Interviewer: The target is bacterial cytidine deaminase: MSESDSTISLTLPALSIPDTSQETDSGRLVIPGQSIPEKRISIQPSLVADLRGLAREAAKSAYCPYSRFHVGAALVMADDPQSRLFSGCNVENASYGGTVCAERNAIFSAAAAGFRRLGVILVSTVDSLNGPVGDRSPCGICRQVIREFADERTLIVIDAGDEGLLGNVLDIDRLLPWGFQLEKS

The starting nanobody, numbered sequentially like the target, is: EVQLVESGGGLVKPGGSLRLSCAASGFTFSDYTMAWFRQAPGKEREFVSAIRQLGKTFYVDSVKGRFTISRDNAKNSLYLQMNSLRAEDTAVYYCAADRDNLVIVDLFDYWGQGTLVTVSS

Backbone model:
């Protein structure tokens, strides 16, 4: 329908959790809070739907003889003027450290094509779409790889099986608080 | 110094037409996604339309079919042709520029000062 081709506005709500601290005879302990400002974004729901379809299709090609857990990912790079869609699936290895997640396969394909700025990535854990969002979200390694190519404009969408739900939307700061970064030369 | 200067705003009757322009300087215009946003009194600024480096266009649903965005890279200029104007289109219209190739966020790098469009009988 024509409404599926529109651009809509969304707000990622602020997180405002203050620091607390406790004095002891041995010194002060601090429990850091979080301060993430709200963020208004505009996105095409049709782009999210296209990414979802592509991610779900990619998951069918997963090589997962050890876990039987199928994951697909699809993305678009912000620095690609043609807005090409890239996808990937998980590829497991008998040496478990050699396993590559769907998110990493998709991102590495886009990086090999010369792109560096992640726009939107959607992850589809097709075998667990009805579970809690945390169970459907990227693993820690994949969160760090996403951060490597992300900035404040990047969106991560977690696929869901609920009728009418297009996905759960996050940015990198909400997905990976206190993410590790090194200064780029 | 980056500058975006909007012009072409004014008073127009419902059903009328208006063409907005945005003159850009201080960056390589052809490398940027260009967009129009608008803000009505008492409301949040909202996305209207964008055009990417290679000419792909995006529109909010409420203006689709009535507004046409275009760019002239040789003149470093962005345009918005507004037809079939309605009272609901009354707002300050802002030109914006960003290197992002996607129309995703209202965190555009550069913004103009805006031009007022009033649609009134």
């Amino acid at each position: 329908m024509s409404e599926s081709d529109s651009t809509i506005s969304l707000t990622l709500p602020a997180l405002s959790i203050p620091d607390t601290s406790q004095e002891t005879d041995s010194g002060r302990l601090v429990i850091p809070g979080q301060s993430i400002p709200e963020k208004r974004i505009s996105i095409q729901p049709s782009l999210v739907a296209d990414l979802r379809g592509l991610a779900r299709e990619a998951a069918k090609s997963a090589y997962c003889p050890y876990s039987r857990f199928h994951v697909g990912a699809a993305l678009v790079m912000a620095d690609d003027p043609q807005s090409r869609l890239f996808s990937g699936c998980n590829v497991e290895n008998a040496s478990y450290g050699g396993t590559v997640c769907a998110e990493r396969n998709a991102i590495f394909s886009a990086a090999a094509a010369g792109f560096r700025r992640l726009g939107v990535i959607l992850v589809s854990t097709v075998d667990s779409l009805n579970g809690p969002v945390g169970d459907r979200s990227p693993c820690g390694i994949c969160r760090q790889v996403i951060r490597e190519f992300a900035d404040e404009r990047t969106l991560i969408v977690i696929d869901a099986g609920d009728e009418g739900l297009l996905g759960n939307v996050l940015d990198i700061d909400r997905l990976l608080p206190w993410g590790f970064q090194l200064e780029k030369s | 110094e980056v500058q975006l200067v909007e012009s072409g705003g004014g008073l127009v009757k419902p059903g009328g037409s208006l063409r907005l322009s945005c003159a850009a300087s201080g960056f390589t215009f052809s490398d940027y996604t260009m967009a129009w946003f608008r803000q009505a009194p008492g409301k949040e600024r909202e996305f209207v339309s964008a055009i990417r480096q290679l000419g792909k266009t995006f529109y909010v649903d409420s203006v689709k079919g009535r507004f046409t965005i275009s760019r002239d890279n040789a003149k470093n200029s962005l345009y918005l042709q507004m037809n079939s104007l309605r009272a609901e289109d009354t707002a300050v219209y802002y030109c914006a520029a960003d290197r992002d190739n996607l129309v995703i966020v209202d965190l555009f790098d550069y913004w103009g000062q805006g031009t007022l469009v009033t649609v009134s009988s």

Designer: All structures and binding effects here are computed, not measured.

Interviewer: What do the binder replacements Arg99Glu and Asn101Ser do?

Designer: Arg99 has no steady partner, while Asn101 hydrogen-bonds to the backbone of target Ala78 and Asp80. The pair ranks worse, so the starting design remains our reference. No reliable pose emerges, though serine may be too short for those bonds.

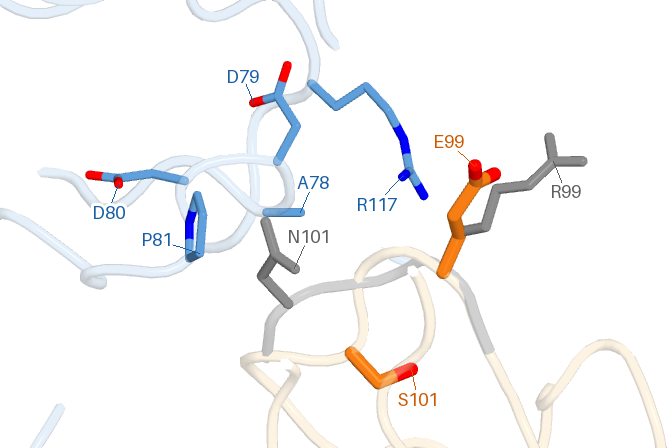
Asn101Ser and Arg99Glu overlaid on the earlier pose, with old side chains gray, new ones orange, and target residues including Ala78 and Asp80 blue. Only one of the repeated predictions is pictured each time, with dashes for its possible hydrogen bonds; the text counts only contacts that most of the models share.

Interviewer: And Tyr59Val with Ile104Thr?

Designer: Tyr59 grazes target Ser6 and Thr7; Ile104 pairs backbones with target Ser42 and rests against Leu155. Predicted binding is improved, making this the reference. Val59 pairs backbones with target Asp5 and Thr7, and binder Thr57 bonds alongside. Thr104 keeps isoleucine's contacts and adds a hydrogen bond to target Arg153's backbone. Valine's strand preference, threonine's hydroxyl or both could explain it.

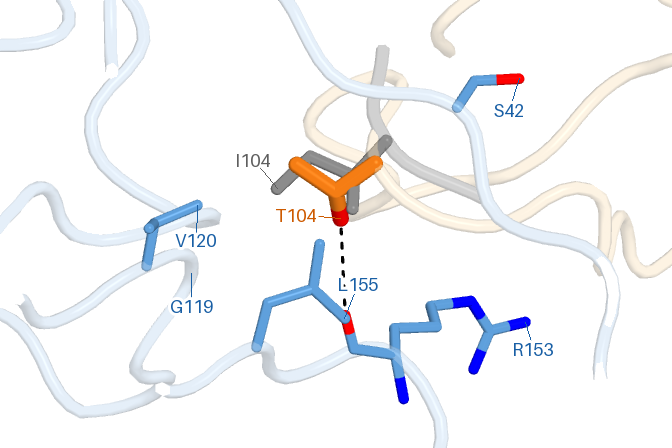
Ile104Thr beside target Ser42, Arg153 and Leu155.

Interviewer: What about Thr57Tyr and Thr104Leu?

Designer: Thr57 bonds to target Ser4 and Asp5, Thr104 to target Ser42 and Arg153. This round ranks far worse. The binder's placement is uncertain, but losing two small hydrogen-bonding side chains may be costly.

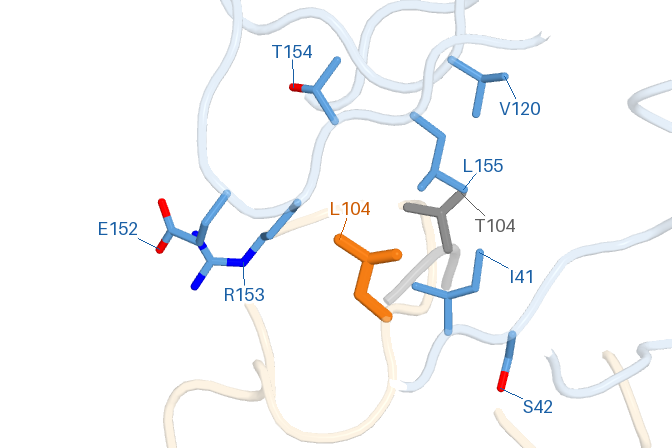
Thr104Leu near target Ser42 and Arg153.

Interviewer: How do Val59Tyr and Asp106Glu fare?

Designer: Val59 lies along target Ser4, Asp5 and Thr7; Asp106 holds target Arg40 and Ser42. The replacements are predicted to weaken binding. Glu106 makes a salt bridge with target Arg40, but binder positions 57 and 59 lose their backbone pairing, which probably matters more.

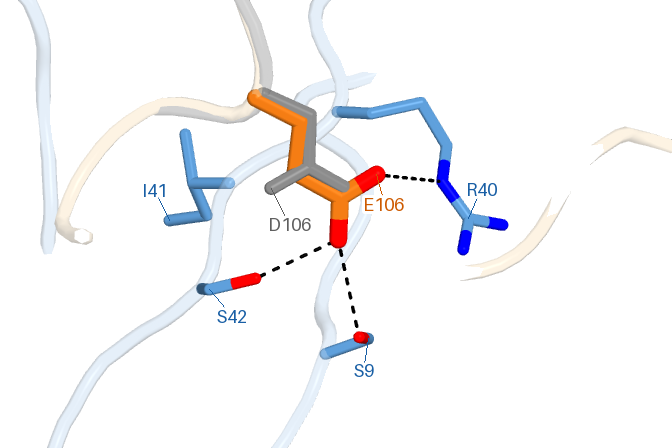
Asp106Glu with target Ser9, Arg40 and Ser42.

Interviewer: And Val59Lys with Val105Trp?

Designer: Val59 sits against target Ser4, Val105 against target Ile41 and Arg153. Predicted binding is greatly reduced. Lys59 keeps the backbone pairing but loses its packing, while Trp105 leaves target Arg153 to lie along Arg40 through Ser42. Compact side chains may fit better.

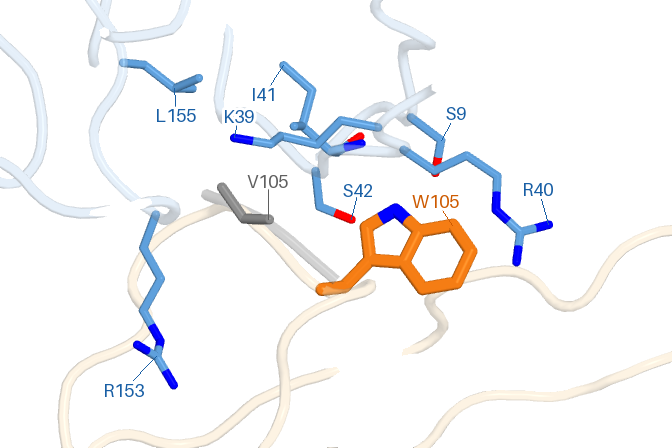
Val105Trp among target Arg40, Ile41 and Ser42.

Interviewer: What happens with Phe58Lys and Thr104Ile?

Designer: Phe58 leans on target Asp5 and Gln44; Thr104 bonds to target Arg153. The pair is expected to reduce affinity sharply. No dependable arrangement appears; losing the ring, the hydroxyl or both could be responsible.

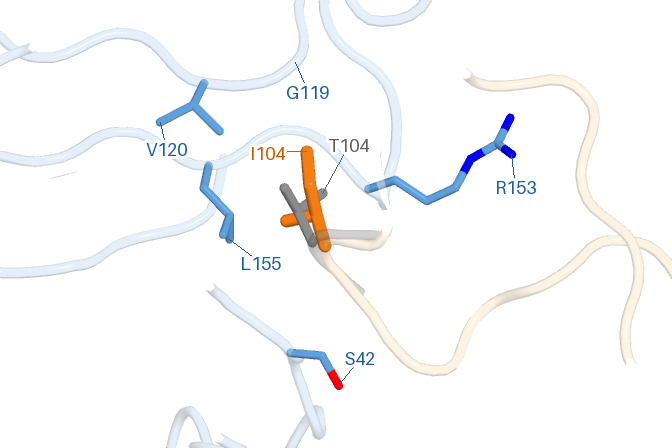
Thr104Ile near target Ser42 and Leu155.

Interviewer: And Phe58Leu with Asp109Gln?

Designer: These replace that same ring and an aspartate salt-bridged to target Arg153. The variant ranks far worse and cannot be placed confidently. Leucine may be a poor substitute for a flat ring, but the lost charge clouds that reading.

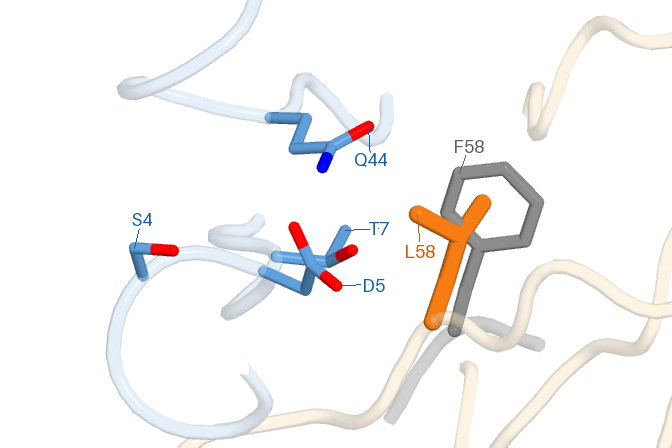
Phe58Leu beside target Asp5 and Gln44.

Interviewer: Where do Val59Leu and Thr104Tyr lead?

Designer: Val59 follows target Ser4, Asp5 and Thr7, while Thr104 meets target Ser42, Arg153 and Leu155. Predicted binding is reduced. Leu59 preserves valine's contacts, but Tyr104 keeps only its backbone pairing, and binder Lys64 lets go of target Ser4 and Ser6. Tyrosine is probably too large for threonine's niche, though leucine could contribute.

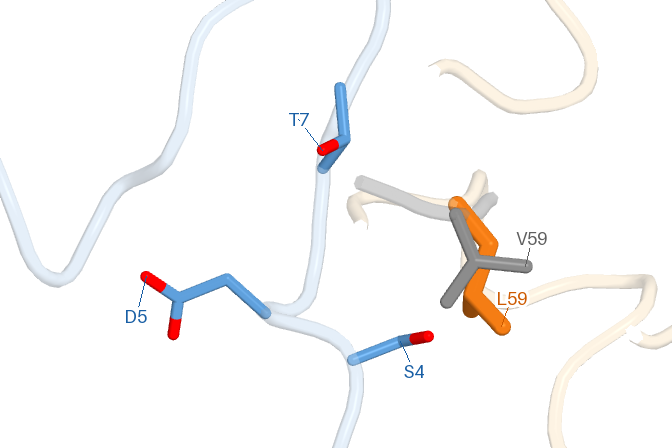
Val59Leu alongside target Ser4, Asp5 and Thr7.

Interviewer: What of Arg52Trp and Phe58His?

Designer: Arg52 hydrogen-bonds to target Ala78, Asp80 and Ser83; Phe58 contacts target Asp5 and Gln44. This pair is predicted to weaken binding greatly. With the pose unresolved, tryptophan's bulk and histidine's polarity are only suspects.

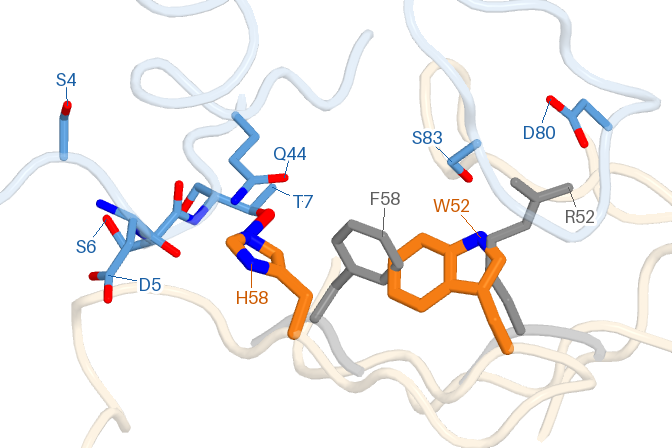
Phe58His and Arg52Trp with target Asp5, Gln44, Asp80 and Ser83.

Interviewer: How about Asp100Asn with Asp109Glu?

Designer: Both aspartates form salt bridges, Asp100 with target Arg117 and Asp109 with target Arg153. The variant ranks better and becomes the reference. Asn100 still rests against target Arg117, and Glu109 only brushes target Arg153, so both bridges are gone. Binder Val105 gains contact with target Leu155, but hydrogen bonds are lost elsewhere. The contacts don't explain this gain.

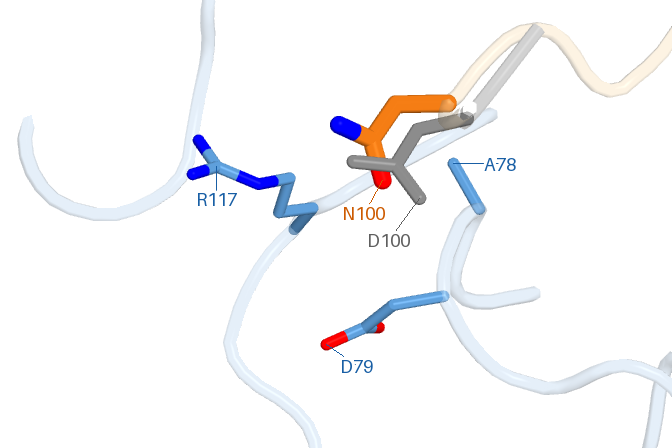
Asp100Asn near target Ala78, Asp79 and Arg117.

Interviewer: And Arg52Phe with Asp106Glu?

Designer: Arg52 now bonds only to target Ser83; Asp106 forms a salt bridge with target Arg40 and a hydrogen bond with Ser42. Predicted binding is sharply reduced. Phe52 hardly reaches target Ser83, while Glu106 keeps the bridge but trades target Ser42 for Ser9. A hydrophobic ring may suit this polar spot poorly, or the longer acid may shift the binder's CDR3 loop.

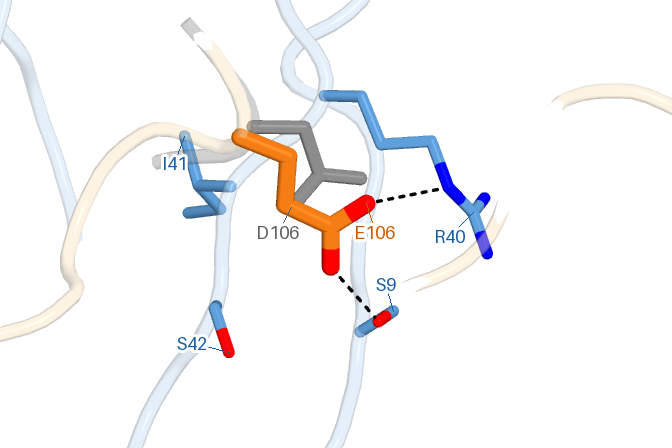
Asp106Glu beside target Ser9, Arg40 and Ser42.

Interviewer: What do Arg52Thr and Gln53Arg do?

Designer: Arg52 has that bond to target Ser83, and Gln53 has no lasting contact. Together the replacements are expected to enhance affinity, and both enter the reference. Thr52 has no steady partner, but Arg53 settles against target Pro81. Binder Asn100 gains a hydrogen bond to target Arg117, and binder Asn101 pairs backbones with target Ala78, although binder Asp106 loses its salt bridge. A smaller residue at 52 may let CDR3 settle, or the new arginine's packing may be what helps.

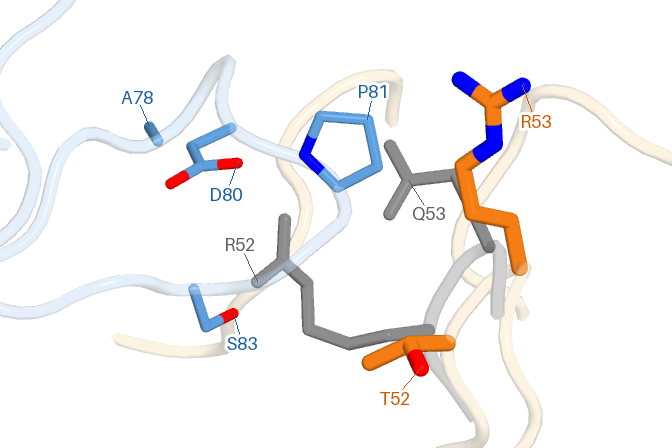
Arg52Thr and Gln53Arg near target Ala78, Pro81 and Ser83.

Interviewer: What happens with Val59Tyr and Thr104Ile?

Designer: Val59 pairs with target Asp5 and Thr7, and Thr104 bonds to target Arg153's backbone. Restoring the starting residues ranks far worse. The model finds no convincing placement, but the result supports the second round: at least one of these two positions still matters.

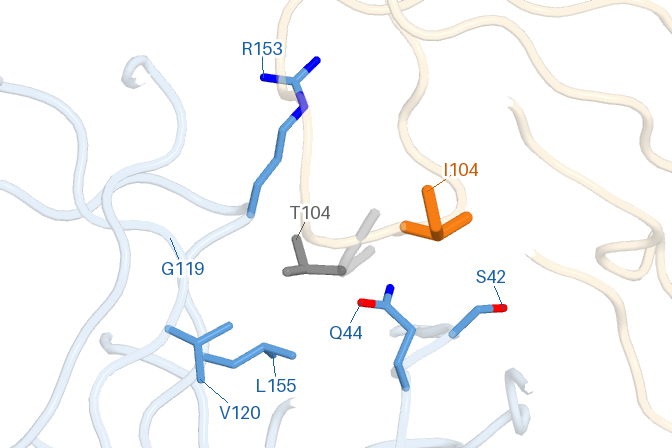
Thr104Ile among target Ser42, Arg153 and Leu155.

Interviewer: And Leu54Asp with Leu102Phe?

Designer: Leu54 covers target Pro81 and Gln82; Leu102 nestles against target Val76, Ala78 and Gly119. The pair is predicted to weaken binding substantially. Asp54 only skims target Pro81. Phe102 keeps leucine's partners, but neighbouring binder Asn101 loses its bonds to target Ala78. A charge probably suits the proline surface poorly, and the larger ring may displace its neighbour.

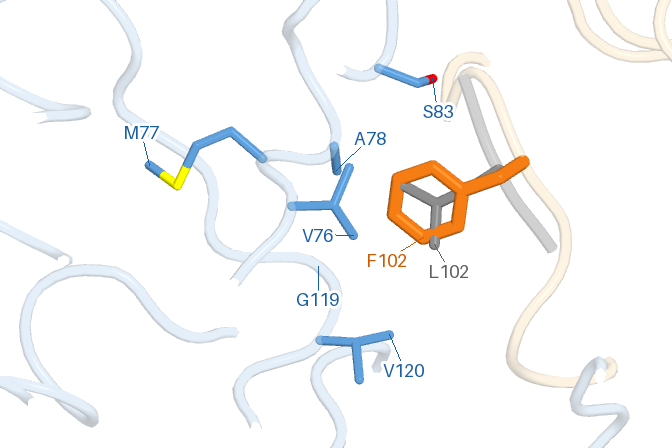
Leu102Phe against target Val76, Ala78 and Gly119.

Interviewer: How do Thr104Met and Val105Asn fare?

Designer: Thr104 engages target Ser42, Arg153 and Leu155, while Val105 lies against target Lys39 and Arg153. This round ranks far worse, with no trustworthy pose. Methionine lacks the hydroxyl, and neither newcomer has the beta-branching that favors an extended backbone, so strand pairing may suffer.

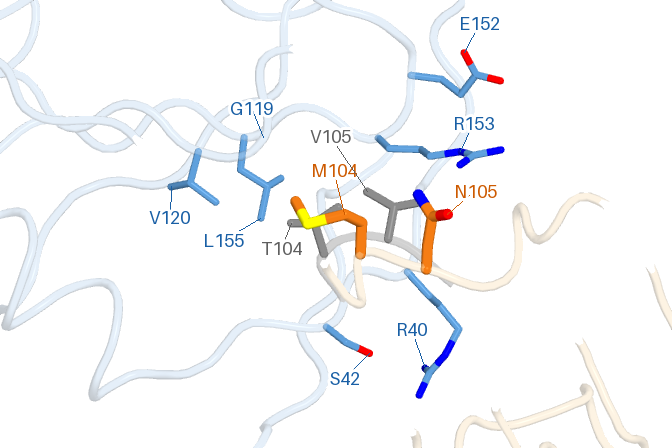
Thr104Met and Val105Asn near target Ser42, Arg153 and Leu155.

Interviewer: Which design is best overall?

Designer: The reference carrying Arg52Thr, Gln53Arg, Tyr59Val, Asp100Asn, Ile104Thr and Asp109Glu. It ranks far better than the start, and its interface is confidently predicted. Its sequence is: EVQLVESGGGLVKPGGSLRLSCAASGFTFSDYTMAWFRQAPGKEREFVSAITRLGKTFVVDSVKGRFTISRDNAKNSLYLQMNSLRAEDTAVYYCAADRNNLVTVDLFEYWGQGTLVTVSS

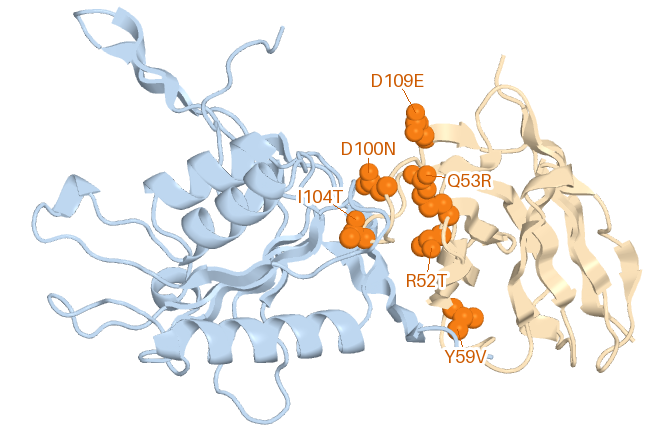
The final complex, with the target pale blue, the binder pale orange and side chains that differ from the start as orange spheres.

Interviewer: So what does this target want from a binder?

Designer: The predictions favor backbone pairing along two target strands: binder Thr57 and Val59 against target Asp5 and Thr7, and binder Thr104 and Asp106 against target Ser42 and Arg40. Compact, beta-branched residues suit binder positions 57, 59, 104 and 105, with a hydroxyl at 104 to reach target Arg153's backbone.

Around that pairing, they favor binder Phe58's ring against target Gln44, binder Leu102 on the target's Val76 patch, and binder Arg53 and Leu54 over target Pro81. Binder Asn101 supplies hydrogen bonds to target Ala78, while binder Glu44 and Asp98 keep salt bridges with target Arg40 and Arg153.

They disfavor variants with aromatics at 52, larger residues at 57, 59, 102, 104 or 105, aspartate at 54, glutamate at 106, or the loss of Phe58. Extra salt bridges are no reliable guide to a better rank. Since every replacement comes in a pair, each single-position preference remains an inference.